Designing a nanobody against the DUF3906 domain-containing protein from Bacillaceae

Target, DUF3906 domain-containing protein: MNTYRIQMNCGQIAYLCDFFSQYEDEQIQTVLLSANRVQAVFEAKTPLDIEEAVKHLKQVFQLSKFGPGLYFTIKNM
Starting nanobody: QVQLQESGGGLVQAGSSLRLACAATGSTENILLSGWYRQAPGKQRGMVAIIKRFGTTSYADSVKGRFTISRDNAKNTVYLQMNSLKPEDTATYYCHAALLPPGGEPYIPQNYWGQGTQVTVSS

Backbone model:
Amino acid sequence: MNTYRIQMNCGQIAYLCDFFSQYEDEQIQTVLLSANRVQAVFEAKTPLDIEEAVKHLKQVFQLSKFGPGLYFTIKNM
Amino acid sequence: QVQLQESGGGLVQAGSSLRLACAATGSTENILLSGWYRQAPGKQRGMVAIIKRFGTTSYADSVKGRFTISRDNAKNTVYLQMNSLKPEDTATYYCHAALLPPGGEPYIPQNYWGQGTQVTVSS
Repeated sequence: MNTYRIQMNCGQIAYLCDFFSQYEDEQIQTVLLSANRVQAVFEAKTPLDIEEAVKHLKQVFQLSKFGPGLYFTIKNM
Repeated sequence: QVQLQESGGGLVQAGSSLRLACAATGSTENILLSGWYRQAPGKQRGMVAIIKRFGTTSYADSVKGRFTISRDNAKNTVYLQMNSLKPEDTATYYCHAALLPPGGEPYIPQNYWGQGTQVTVSS
């Protein structure tokens, strides 16, 4: 089980804050640590390595209700 | 800053229903998510249900299909409808809210809790 700090950026960061605050699926858990108007930092707990974890987070948000309409980035800190 | 006031707890027979309410006052526009947690004697406080700002809900496995969380934004009130109650549901139920208030950068989530309401389910 790995713990990562994940930075997300979006002009509408509130959608990412909502989706990933206290999020859980079979692969990953995330909680919101901090945010500003365009950036948020999360703690992620997952058995995945960092590259697969970032890919998974991008996929789950992109498939969510608001993801297709937003430009966002996700990276390891 | 929010203040959370629970209501609706009580003593009921197994198979009965109860509806808990959590009224929020204060800076409610900053609420990121709300939820219900419960704690029985000798156990850790555990998540029962959460509802996020944009409406997504999550439930503990032990209550799925029996409990429903909902929100009335006009009343700033979150509800927990508890159906088919079992003795194992006996606990103190706490309302929770996480806020993301604007302030100094960065904005940090803040957690607020109600005082708790007792639910007791007899055989």

The target site combines a helical stretch (A14 to S21), strand residues (Q22, Y23 and L32 to A35) and loop residues N36, R37 and F66. In the starting design, CDR1 and CDR2 cover the helical side: the binder's L33 and I50 pack on Q22, K52 and F54 gather around D18, and F54 also reaches Y15 and F66. Framework Y37 hydrogen-bonds to Q22. CDR3 lies along the strand, with L100 and P109 on target L32, P106 and I108 on S34, and Y107 and E105 near N36. Residues are numbered sequentially along each chain. All structures and binding effects described here are computed, not measured; whether any of these designs really binds is unknown. Each design is compared with the reference, the best design so far, which at first is the starting nanobody.

1. The first design carries I50T in CDR2 and L100I in CDR3. The likely effect of I50T with L100I is that binding gets much weaker, by prediction. In the reference, I50 packs on target Q22 and L100 on target L32. With both substitutions, the model finds no reliable placement for the binder, so neither new contact can be read. Threonine is smaller and more polar than isoleucine, but L100I keeps a greasy side chain of similar size, so the contacts leave the size of the loss unexplained. The reference stays as it was.

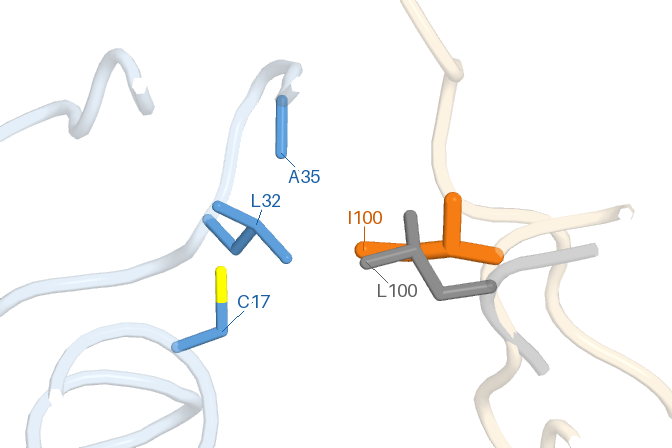
Close-up of L100I near target residues C17, L32 and A35, with the old side chain in gray, the new one in orange and the target in blue. Each close-up shows one of several predicted models, with close polar atoms joined by dashes; a bond that most other predictions lack is treated as absent in the text.

2. The next design pairs K52W in CDR2 with Y107F in CDR3. The K52W and Y107F variant is predicted to bind the target worse. K52 packs on D18 and its side chain hydrogen-bonds to the backbone of F19 and S21. W52 instead packs on C17, D18, S21 and target L32, while the whole pose shifts and Y37 loses its hydrogen bond to Q22. F107 keeps the backbone pairing with A35 but loses the packing on A35 and N36. Tryptophan brings bulk but no positive charge to set beside D18, which may be part of the cost. The reference is unchanged.

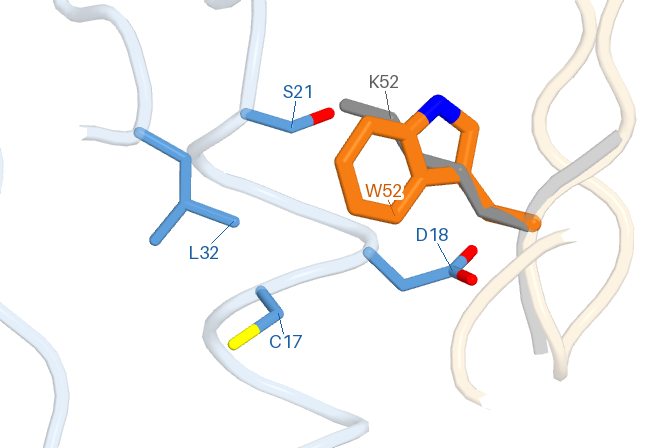
Close-up of K52W near target residues C17, D18, S21 and L32, with the old binder laid onto the new pose.

3. Here R53Q in CDR2 is combined with G103Y in CDR3. Due to R53Q and G103Y, the interaction is reinforced, according to the prediction. Position 53 hydrogen-bonds to D18 through its own backbone, and does so equally with arginine or glutamine. Position 103 has no steady target contact before or after. The one recorded gain is at F54, which now also packs on A14. That is a thin explanation for the improvement, and the pair cannot be separated. Both substitutions are carried forward in the new reference.

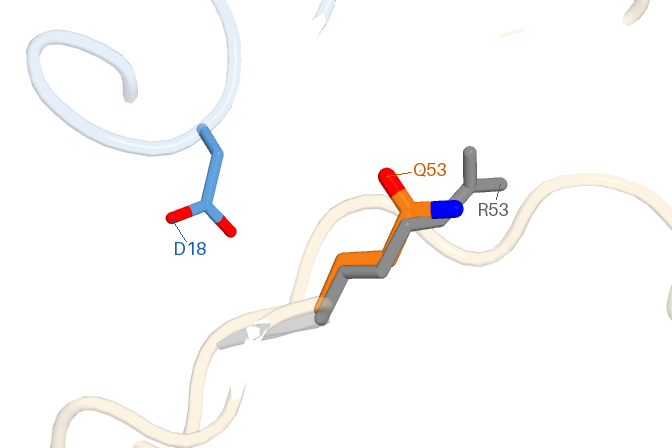
Close-up of R53Q beside target residue D18.

4. This design changes both ends of the CDR3 contact with target L32, through L100S and P109V. The L100S and P109V change is predicted to hurt binding badly. In the reference, L100 packs on target L32, and P109 on target L32 and L33. The variant has no trustworthy pose, so its own contacts are unknown. Serine is small and polar, a poor replacement for leucine against a leucine, though P109V may matter as much. The reference stays.

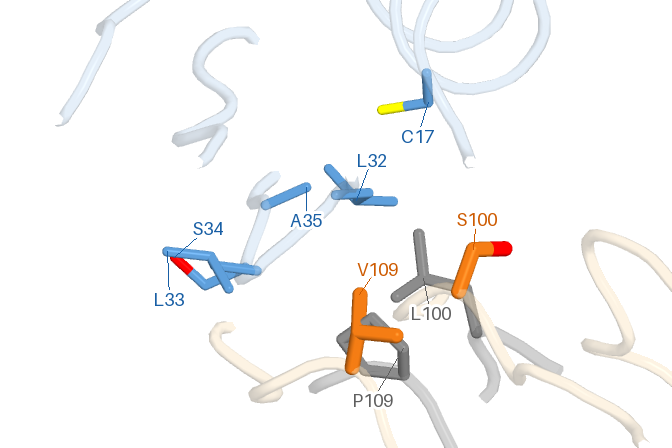
Close-up of L100S and P109V near target residues C17, L32, L33, S34 and A35.

5. Two neighbors in CDR3 change together: P106S and Y107L. Relative to the reference, P106S with Y107L is predicted to bind worse. P106 packs on S34, whereas S106 makes only slight contact with S34 and A35. L107 keeps the backbone pairing with A35 but not the packing on A35 and N36, and I108 lets go of S34. Leucine, like the phenylalanine tried earlier, lacks tyrosine's hydroxyl, which may suit the polar surroundings of N36. The reference is kept.

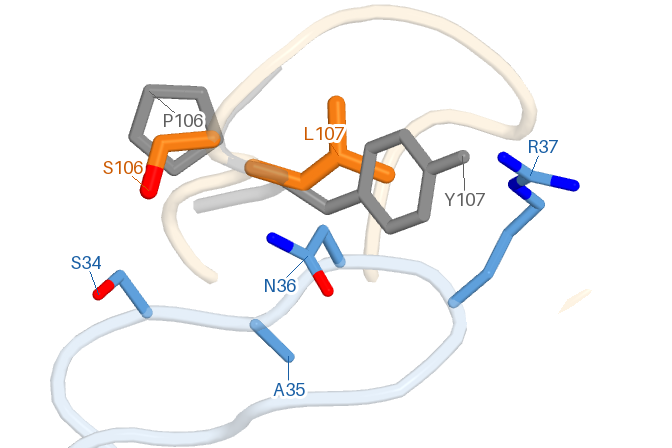
Close-up of P106S and Y107L near target residues S34, A35, N36 and R37.

6. The CDR3 substitutions E105V and P109I come next. The likely effect of E105V with P109I is that binding gets much weaker, by prediction. E105 packs on N36, and V105 has no lasting contact. I109 keeps the packing on target L32 and L33 and even adds a backbone pairing with L33, while I108 loses S34. Valine removes a negative charge close to R37, a plausible penalty. The contacts at 109 itself would not have suggested a loss. The reference remains in place.

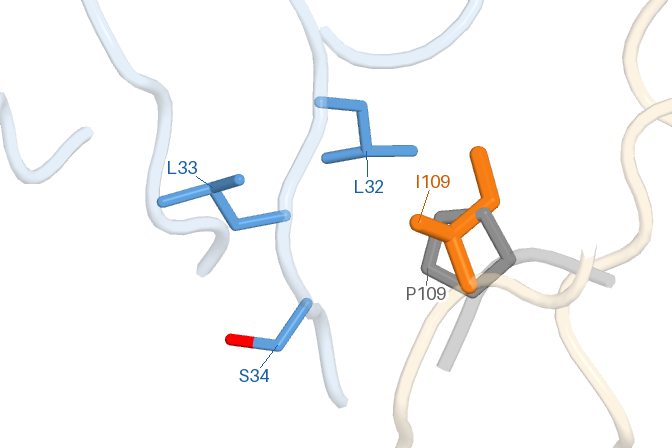
Close-up of P109I near target residues L32, L33 and S34.

7. This design joins Q53L in CDR2 to P106I in CDR3. The Q53L and P106I variant is predicted to bind the target much worse. L53 preserves the backbone hydrogen bond to D18, so that contact does not account for the result. I106 trades the packing on S34 for faint contact with A35 and N36. Elsewhere, F54 loses A14 and I108 loses S34. Isoleucine is bulkier than proline, which may disturb this stretch of CDR3, but Q53L could also contribute. Q53 and P106 stay in the reference.

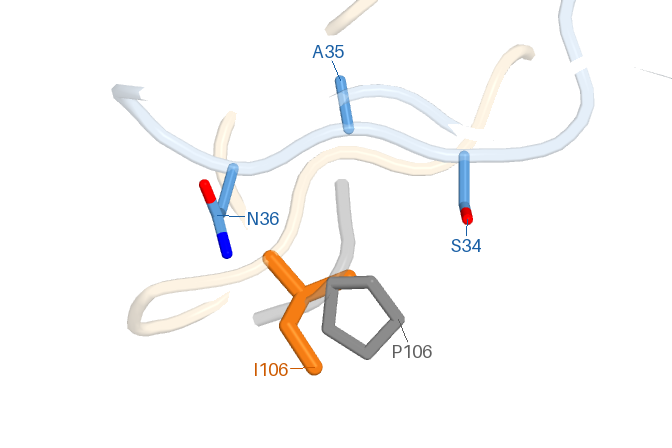
Close-up of P106I near target residues S34, A35 and N36.

8. L33A in CDR1 is tried with E105R in CDR3. Due to L33A and E105R, the interaction is severely undermined, by prediction. The binder's L33 packs on S21 and E105 on N36, and the variant yields no dependable pose in which to follow either. Alanine offers much less surface than leucine, and arginine puts a positive charge near the target's R37, where repulsion is likely. Either could be responsible. The reference does not change.

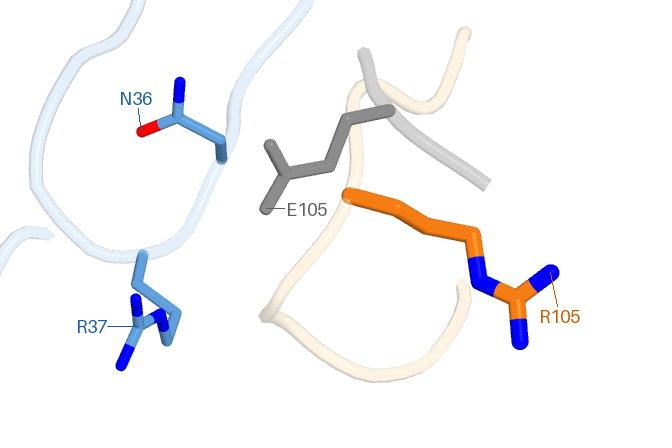
Close-up of E105R near target residues N36 and R37.

9. L32P in CDR1 accompanies K52G in CDR2. The L32P and K52G change is predicted to hurt binding badly. The binder's L32 lies only loosely against C17, D18, S21 and target L32. K52 does more, packing on D18 and hydrogen-bonding to the backbone of D18, F19 and S21. Glycine has no side chain to do any of this, which may explain much of the loss, although L32P could contribute and the variant's pose is too uncertain to check. The reference holds.

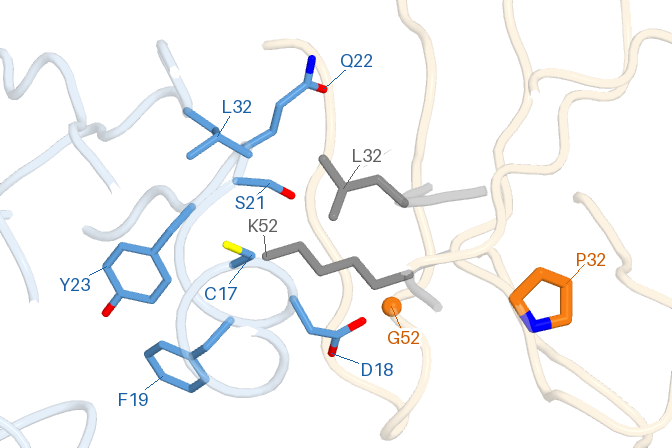
Close-up of L32P and K52G near target residues C17, D18, F19, S21, Q22, Y23 and L32.

10. F54R in CDR2 is paired with P109G in CDR3. Relative to the reference, F54R with P109G is predicted to bind much worse. F54 packs on A14, Y15, D18 and F66, and its backbone hydrogen-bonds to D18. P109 covers target L32 and L33. No credible pose emerges for the variant. Arginine puts a charge where an aromatic ring had met largely hydrophobic neighbors, and glycine removes the side chain at 109. The two effects cannot be told apart. The reference is retained.

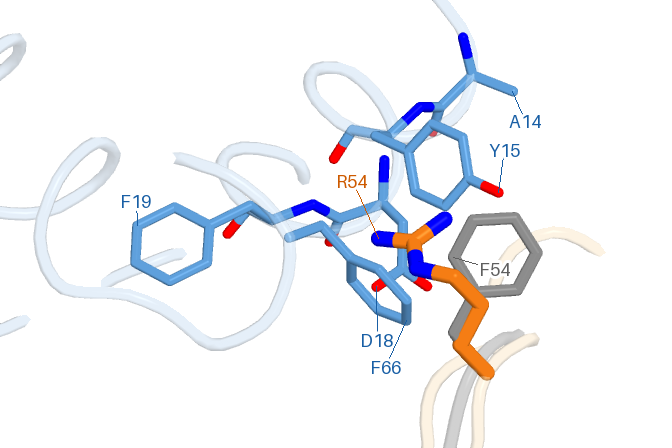
Close-up of F54R near target residues A14, Y15, D18, F19 and F66, with the variant laid onto the earlier design's pose.

11. The same two positions now receive F54Y and P109W. The likely effect of F54Y with P109W is that binding gets much weaker, by prediction. Again the model offers no firm pose, so the reference contacts of F54 and P109 have no visible successors. Tyrosine keeps the ring but adds a polar hydroxyl near A14, Y15 and F66, and tryptophan is far larger than proline. Either might be hard to accommodate. F54 and P109 remain in the reference.

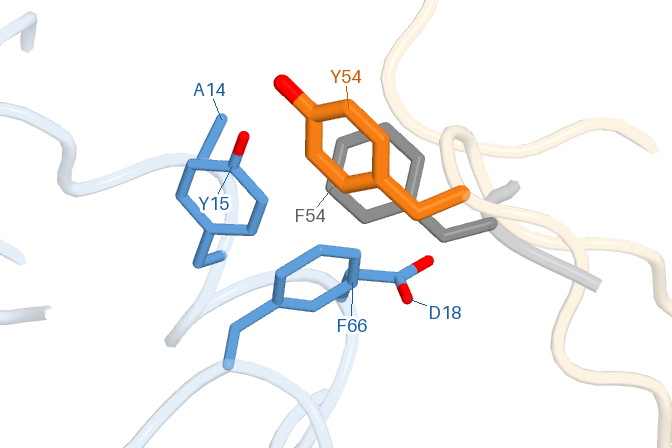
Close-up of F54Y near target residues A14, Y15, D18 and F66.

12. K52N in CDR2 is combined with I108L in CDR3. The K52N and I108L variant is predicted to bind the target much worse. K52 packs on D18 and reaches the backbone of D18, F19 and S21, while I108 packs on S34. The variant's pose is unreliable. Asparagine is polar but shorter than lysine and uncharged, so it may neither span the same distance nor complement D18. I108L is a milder change in character, though its share is unknown. The reference stands.

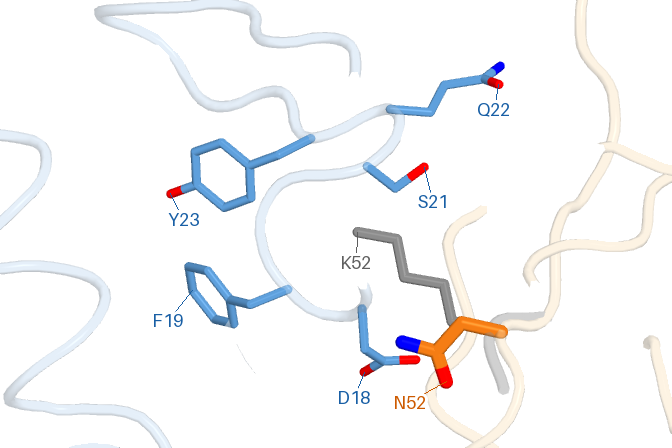
Close-up of K52N near target residues D18, F19, S21, Q22 and Y23, with the variant laid onto the earlier design's pose.

13. This design carries S58V in CDR2 and A98L in CDR3. Due to S58V and A98L, the interaction is reinforced, according to the prediction. Position 58 has no steady target contact with either residue. L98 lightly touches S21 and Q22, where A98 had no lasting contact, and the binder's L33 now packs on Q22. I108 gives up S34. Leucine's larger hydrophobic side chain may help fill this area, but S58V was not tested apart. Both substitutions join the reference.

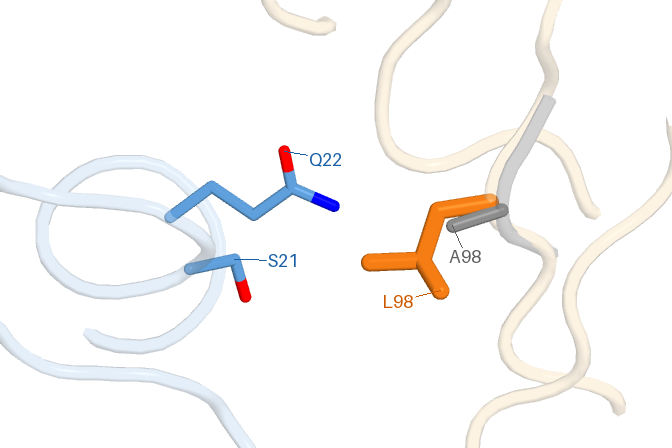
Close-up of A98L near target residues S21 and Q22.

14. I50V in CDR2 and P109A in CDR3 are tried together. The I50V and P109A change is predicted to hurt binding badly. V50 only grazes Q22, where the slightly larger I50 packs, and the binder's L33 loses Q22 as well. K52 exchanges the backbone of S21 for that of Q22. A109 still packs on target L32 and L33 and gains a backbone pairing with L33, so the contacts do not explain so large a drop. The reference is untouched.

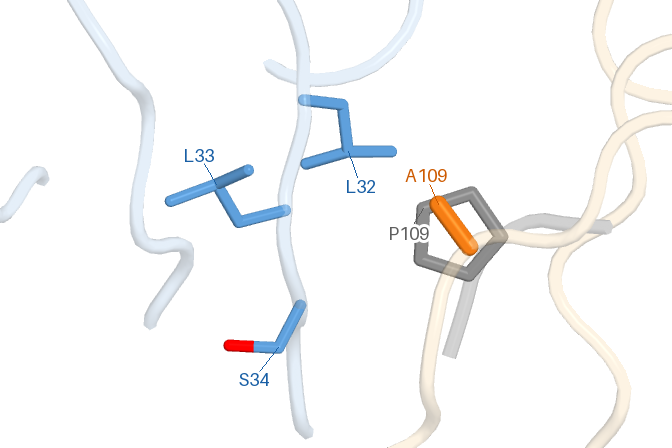
Close-up of P109A near target residues L32, L33 and S34.

15. Two acidic residues are shortened: E29D in CDR1 and E105D in CDR3. Relative to the reference, E29D with E105D is predicted to bind better. The contacts would not have suggested this. Position 29 touches nothing steadily before or after. E105 packs on N36 and forms a salt bridge with R37, while D105 makes only light contact with N36. The binder's L32 also loses C17, and I50 loses Q22. Aspartate does keep the negative charge near R37, but the source of the gain is unclear. Both substitutions enter the new reference.

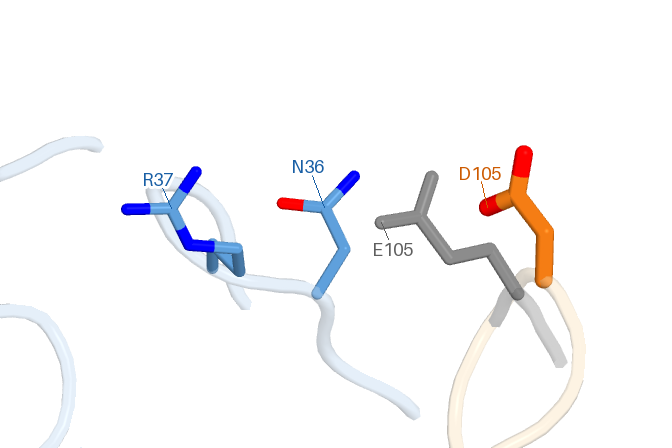
Close-up of E105D near target residues N36 and R37.

16. K52V in CDR2 is tested with Y107F in CDR3. The likely effect of K52V with Y107F is that binding gets much weaker, by prediction. In the reference, K52 packs on D18 and hydrogen-bonds to the backbone of F19 and Q22, and Y107 pairs with the backbone of A35 while packing on A35 and N36. The variant has no convincing pose. Valine can supply neither lysine's charge nor its side-chain hydrogen bonds, and phenylalanine lacks the tyrosine hydroxyl. The reference is not replaced.

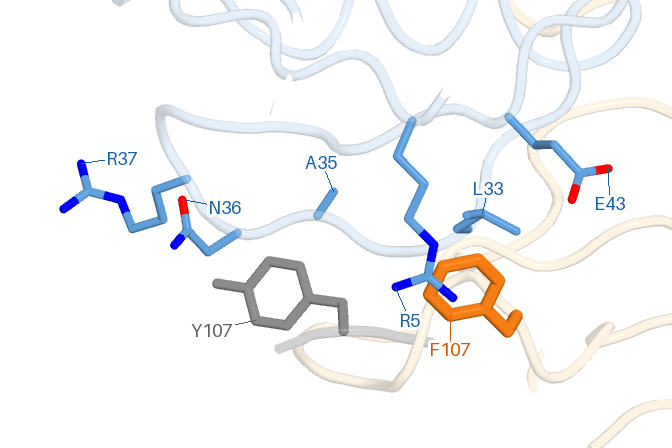
Close-up of Y107F near target residues R5, L33, A35, N36, R37 and E43, with the variant laid onto the earlier design's pose.

The best design overall is therefore the one carrying R53Q, G103Y, S58V, A98L, E29D and E105D, and it is predicted to bind far better than the starting nanobody.

Final nanobody: QVQLQESGGGLVQAGSSLRLACAATGSTDNILLSGWYRQAPGKQRGMVAIIKQFGTTVYADSVKGRFTISRDNAKNTVYLQMNSLKPEDTATYYCHALLLPPYGDPYIPQNYWGQGTQVTVSS

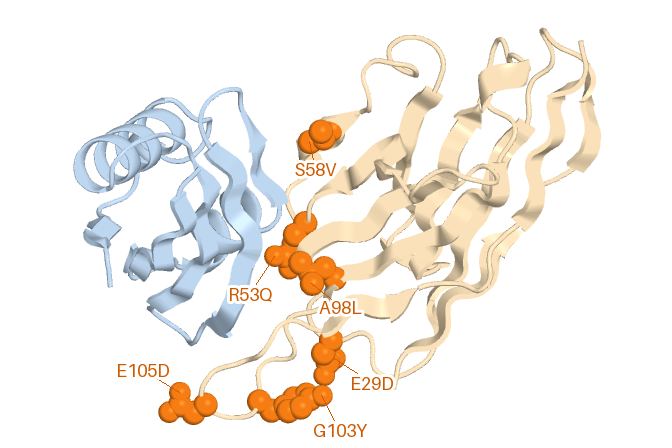
The whole final complex, with the target in pale blue, the binder in pale orange and the side chains that differ from the start as orange spheres.

What does this target want from a binder? Around D18, the predictions favor a long, positively charged side chain at position 52, able to reach the backbone of the neighboring residues: designs with tryptophan, glycine, asparagine or valine there are all predicted to be weaker, though always alongside another substitution. Position 54 favors plain phenylalanine against A14, Y15 and F66; designs with arginine or tyrosine are predicted to lose heavily, but each also alters P109.

Along the strand, CDR3 seems best left with P106, Y107 and P109. Serine and isoleucine at 106, and phenylalanine and leucine at 107, appear only in designs predicted to be weaker. The same is true of every replacement of P109, large or small, even when its packing survives. L100 suits target L32, and both substitutes tried there accompany large predicted losses. At 105 an acidic residue looks preferable near R37: aspartate appears in a design with a predicted gain, valine and arginine in designs with large predicted losses.

The predicted improvements come mostly from positions with little or no direct contact, such as 29, 58, 98 and 103, and from glutamine at 53, where the backbone makes the bond. Because they arrive in pairs, their separate worth is unknown. The predictions thus favor keeping the central contacts intact, avoiding lost charge at 52 or added polarity at 54, and exploring the periphery, ideally one substitution at a time.